User: The target is a plasmid stabilization protein from Pseudomonadota.

Its sequence: MDLYFSPVAQLELDEAFAYLEDEETGLGYRFTADVDEALRRIQIYPQAWHPLGCNLRRCHLKHFRYGVIYRIHGGHAEVIAIAHDSRRLGYWRDRLDAK

The starting minibinder, 84 residues long: QKYSSGFRAYRRLLNELLSAEKRERFNKAFREGKDTREIRDLLKDFLEIVEKEDSPDARIAAAFLKRLIRIYERKIRREEEEAQ

Structure prediction before any mutation:
Amino acid sequence: MDLYFSPVAQLELDEAFAYLEDEETGLGYRFTADVDEALRRIQIYPQAWHPLGCNLRRCHLKHFRYGVIYRIHGGHAEVIAIAHDSRRLGYWRDRLDAK
Amino acid sequence: QKYSSGFRAYRRLLNELLSAEKRERFNKAFREGKDTREIRDLLKDFLEIVEKEDSPDARIAAAFLKRLIRIYERKIRREEEEAQ
């Protein structure tokens, strides 16, 4: 299944990478490898991961306290958020509503 | 399938534009994380290559590379201050 990032999720990925790389050289690299593995799991098994309601699902990273929040939309997986576990639950729900 | 993330655009172009040897040097430098100046210099060299590309991915990757270079310039300055 093809996969793409929403604009806000793109920024979250880049911000998480930059934050982690600033904390420790190479940490951002390891984070994105873990994200890539999660994205592969979503692309291969798009309906296997934890349902959140509203056609949303969460695939958690194996080594970092982040989850990939996504939905199946028009035959594609759309990444809505790259969410750290410390963020308030559902903070990304506003990204689904235009009005 | 195209990812619009700055990191993912950067990595796609790294795979497309650099030889396997140069890609492995890049990956090793980040994986080991020991030579901050080498990493900064590799990023600058790659930015020059990316800036010659005429594509949306290249513009996204260039912006991401510039952000990384600023991070590494700060790391280098901190290391120099600690050595005083």

Where does the binder sit?

Model: On a mostly helical surface, where target F17 and Y29 lie among acidic residues such as D14, E21, D22 and D36. The binder meets it mainly through its opening loop and helices 1 and 4. Every structure and binding effect discussed here is computed, not measured.

User: What does L68I do to the binder?

Model: L68, in helix 4, rests against target F17. Predicted binding is essentially unchanged, so the starting sequence remains the working design. Isoleucine keeps that contact, suggesting either hydrophobic shape fits.

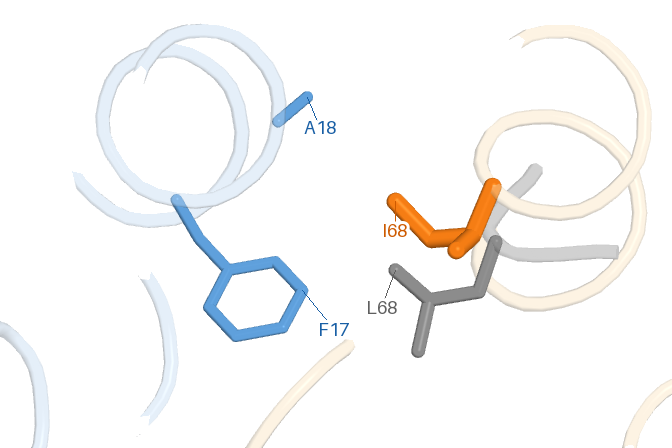
L68I beside target F17 and A18, with the old side chain gray, the new one orange and target residues blue. Here and below, any dashes link polar atoms that lie close in one sampled model; a bond that most other predictions lack is treated as absent in the text.

User: And F7Q+R67E?

Model: F7, in helix 1, lies against target F17 and T32, its backbone hydrogen-bonded to target D14; R67, in helix 4, touches target E15. The mutant ranks far worse and has no reliable pose. Lost aromatic packing or repulsion between acids could each contribute.

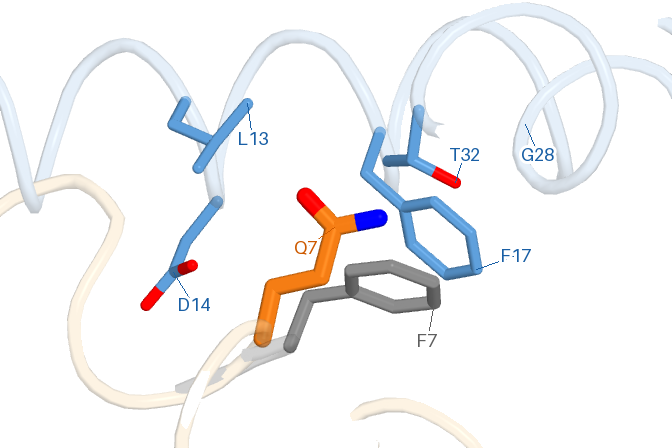
F7Q overlaid on the earlier pose, near target D14, F17 and T32.

User: What about R8G+R11Q?

Model: Both helix 1 arginines form salt bridges with target D36, and R8 also touches target F5. Predicted binding is much stronger, making this the working design. G8 grazes target Q10, and Q11 has no lasting contact. Meanwhile, binder Y3 gains contact with target L13 and hydrogen-bonds to target D36. Shorter side chains may make room for that tyrosine, though neither change can be credited alone.

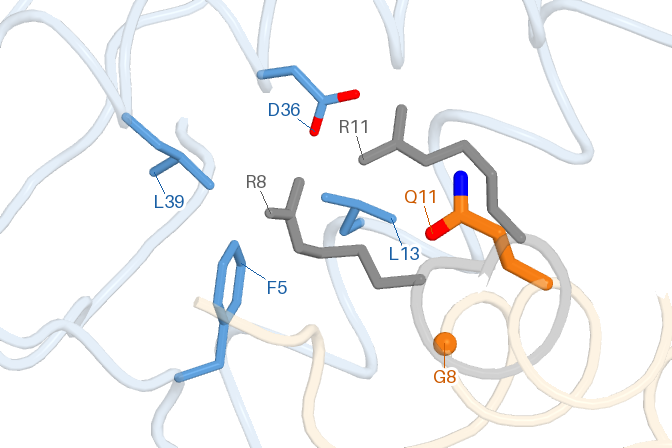
R8G+R11Q with target F5, L13, D36 and L39.

User: How does S4Y fare?

Model: S4, in the opening loop, hydrogen-bonds through its backbone to target Q10. Computed binding goes down. Tyrosine only brushes that residue, so its bulk may keep the loop from settling.

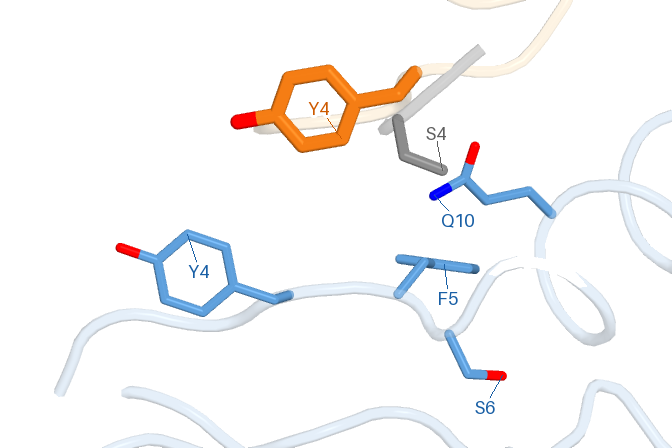
S4Y near target F5, S6 and Q10.

User: And F64H+R74G?

Model: In helix 4, F64 covers target D14 and F17, while R74 forms a salt bridge with target D22. The predicted loss is large, with no dependable placement. A more polar ring, a missing charge or a helix loosened by glycine could be responsible.

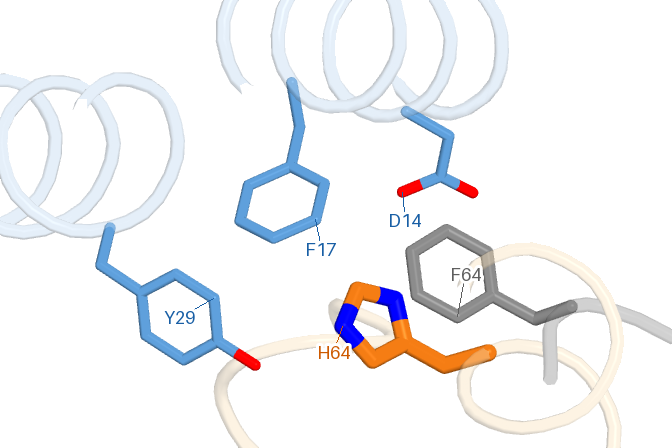
F64H beside target D14, F17 and Y29.

User: What happens with F46L+R67P?

Model: F46, in helix 3, has no consistent target contact; R67 now forms a salt bridge with target E15. Predicted affinity is far lower, and the pose is uncertain. Proline may disrupt helix 4 as well as removing the charge, but F46L could also disturb the fold.

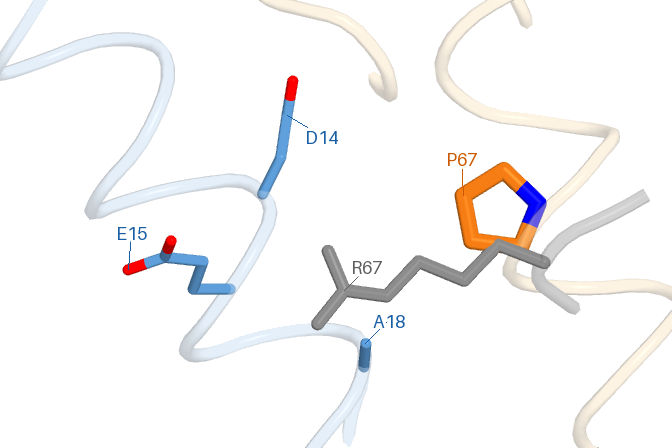
R67P near target D14, E15 and A18.

User: What about S5A?

Model: The backbone of loop residue S5 hydrogen-bonds to target Q10. This mutant ranks worse. Alanine still touches target Q10, but the backbone bonds from binder positions 4 and 5 disappear. Serine may help the loop hold the shape they need.

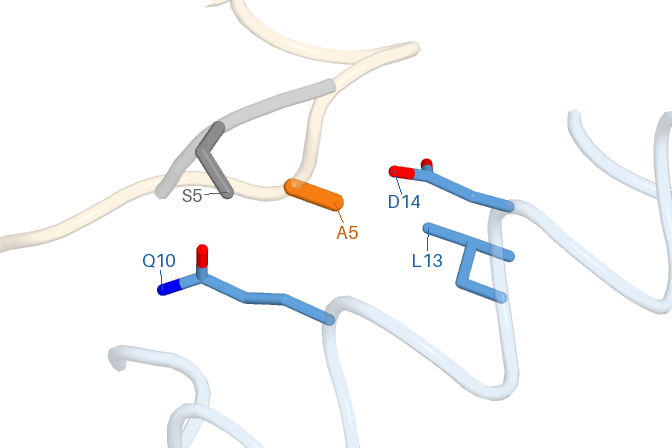
S5A with target Q10, L13 and D14.

User: And L68S?

Model: L68 still rests against target F17. Predicted binding is weaker. Serine hydrogen-bonds to target Y29 instead, and the binder shifts, drawing its Y3 away from target L13. Since isoleucine is tolerated, this position probably needs hydrophobic bulk that a new hydrogen bond cannot replace.

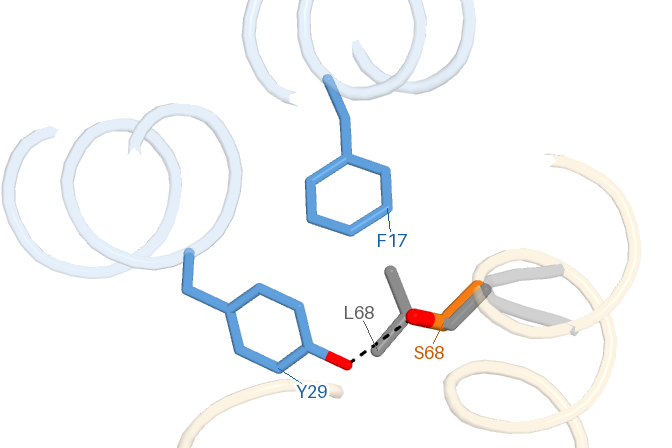
L68S near target F17 and Y29, with the old binder overlaid on the new pose.

User: What does Y72R do?

Model: Y72, in helix 4, hydrogen-bonds to target E21 and leans on target T25. Computed binding goes down sharply, leaving no trustworthy pose. Although arginine complements the nearby acid in charge, it apparently cannot replace a rigid ring that both packs and positions a hydroxyl.

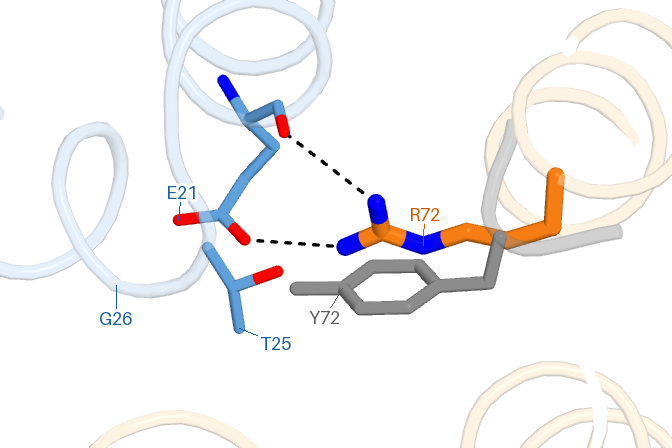
Y72R beside target E21, T25 and G26.

User: How about F7P?

Model: F7 nestles among target L13, F17 and T32, with its backbone bonded to target D14. The mutant ranks far worse and cannot be placed reliably. Proline lacks both the aromatic ring and the backbone NH, so it probably sacrifices packing and hydrogen bonding together.

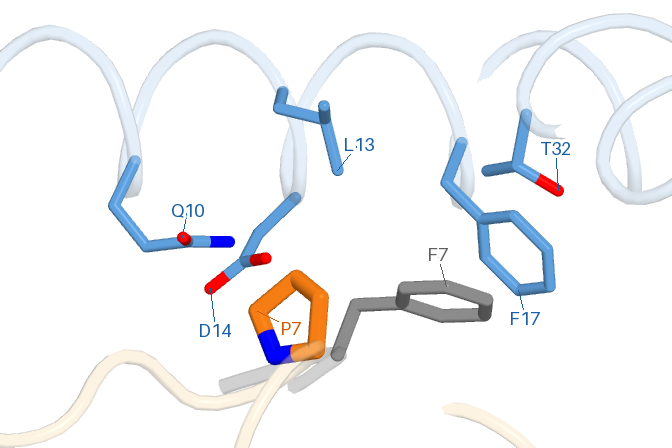
F7P overlaid on the earlier pose, with target L13, D14, F17 and T32.

User: And S4Y+R67A?

Model: S4 has its backbone bond to target Q10, and R67 its salt bridge to target E15. Predicted binding is much weaker, with no clear pose. S4Y alone costs less, suggesting that losing R67 adds to the damage, at least alongside that tyrosine.

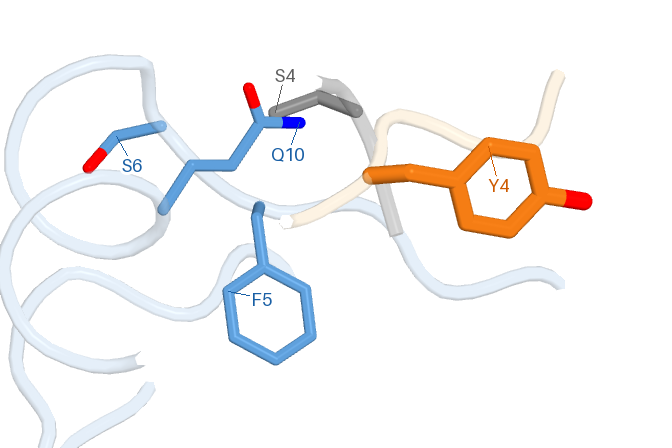
S4Y in the paired mutant, near target F5, S6 and Q10.

User: What happens with R78Y?

Model: R78, in helix 4, holds target D22 through a salt bridge and a hydrogen bond to that residue's backbone. There is a large predicted loss. Tyrosine finds no stable contact, and binder Y3 loses its hold on target D36 and L39. Arginine's charge and reach likely anchor this end; the local contacts do not explain the distant effect.

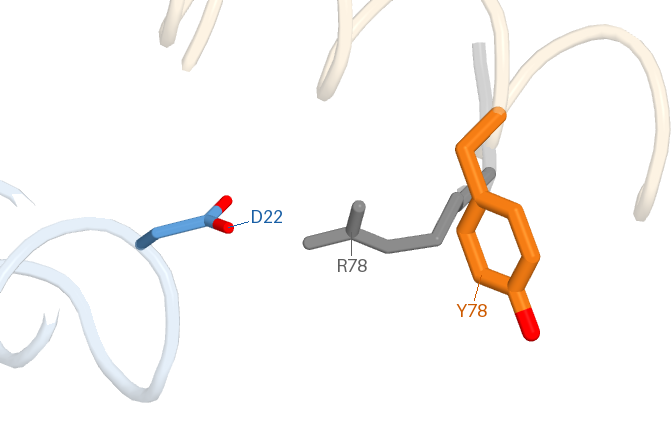
R78Y beside target D22.

User: And Y10F?

Model: Y10, in helix 1, has no persistent target contact in the working design. Predicted affinity is lower. Phenylalanine has none either, so the contacts do not explain why the hydroxyl matters.

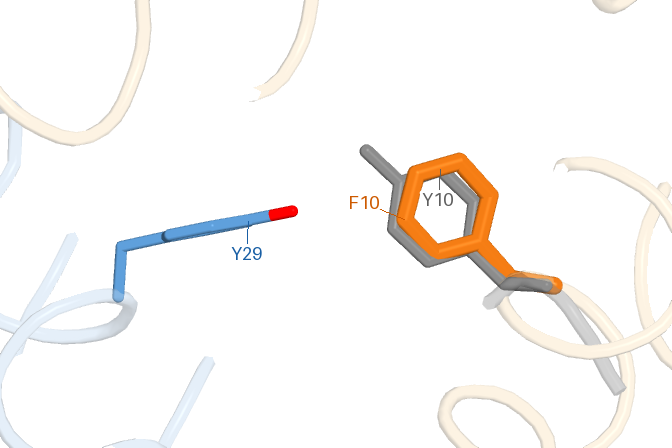
Y10F near target Y29.

User: How does I71V fare?

Model: I71, in helix 4, touches target A18 and D22. Computed binding goes up, and the change joins the working design. Valine keeps the contact with target D22, against which binder K75 now also rests. Binder R67 trades its salt bridge to target E15 for contact with target A18. The smaller side chain may let its neighbors settle closer.

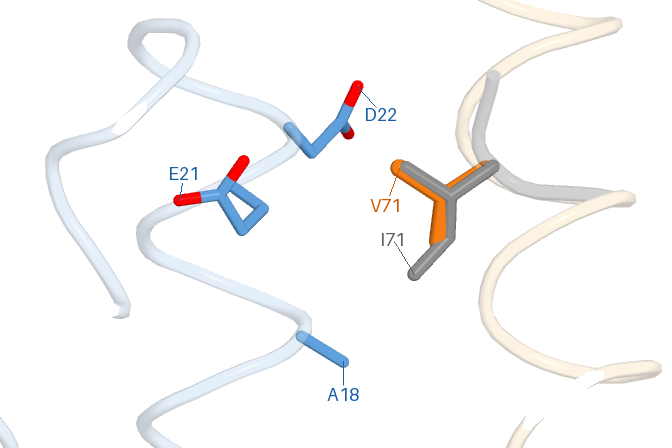
I71V with target A18, E21 and D22.

User: What about Y10R?

Model: In the updated working design, Y10 lies against target Y29 and hydrogen-bonds to it. The mutant ranks far worse. Arginine forms a salt bridge with target D14, the pose moves, and binder F7 loses its backbone bond to that acid. Arginine may compete for it; together with Y10F, this suggests a preference for tyrosine's ring and hydroxyl.

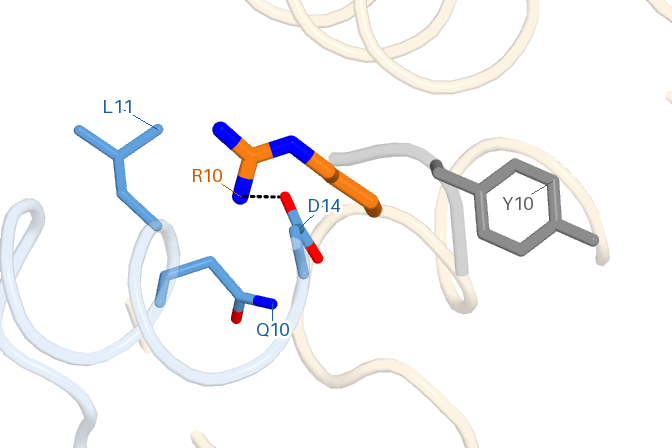
Y10R near target Q10, L11 and D14, with the old binder overlaid on the new pose.

User: And K2N?

Model: K2, in the opening loop, only skims target L3, F5 and Q10. Predicted affinity is higher, so the working design takes this change. Asparagine has no regular target contact; binder S5 gains packing against target Q10, while binder Y3 loses packing against target D36 but keeps its hydrogen bond. The loop may sit more comfortably, though the contacts offer no clear explanation.

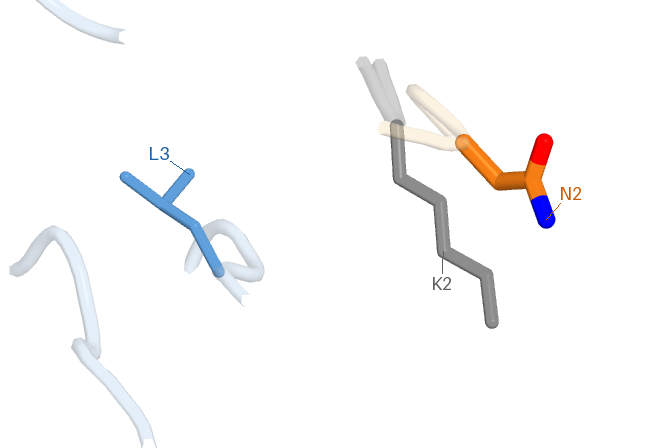
K2N near target L3.

User: Which design ranks best overall?

Model: The one carrying K2N+R8G+R11Q+I71V, which ranks far better than the start and has a confidently predicted interface.

Its sequence: QNYSSGFGAYQRLLNELLSAEKRERFNKAFREGKDTREIRDLLKDFLEIVEKEDSPDARIAAAFLKRLIRVYERKIRREEEEAQ

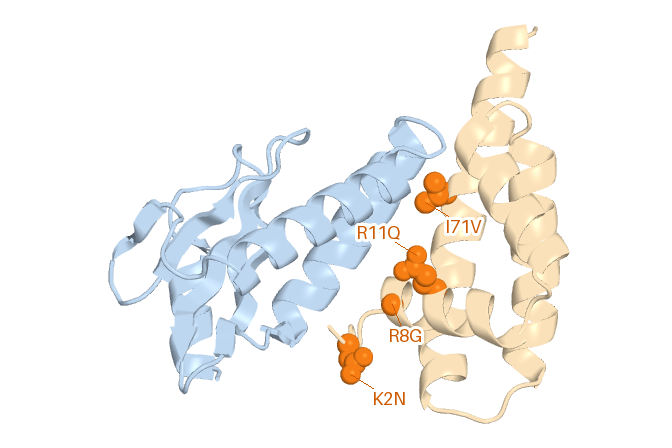
The whole final complex, with the target pale blue, the binder pale orange and side chains differing from the start as orange spheres.

User: What does this target want from a binder?

Model: The predictions favor a hydrophobic center, with binder F7, F64 and leucine or isoleucine at 68 around target F17. Nearby, the binder backbone at 6 and 7 hydrogen-bonds to target D14. Tyrosines combine packing with hydrogen bonds: binder Y3 reaches target L13 and D36, binder Y10 meets target Y29, and binder Y72 meets target E21 and T25.

Along helix 4, they favor compact valine at 71 and positive R74, K75 and R78 around target D22, with the clearest evidence among those charges for R78. Toward the binder's beginning, they favor N2, serines at 4 and 5, and G8 with Q11 as a pair.

They disfavor proline at 7, serine at 68, a bulky ring at 4, and losing tyrosine at 10 or 72. Positive charge also needs the proper place on this acidic surface: arginine at 10 gains a salt bridge yet brings a large predicted loss, while replacing the arginines at 8 and 11 gives up salt bridges for a large predicted gain.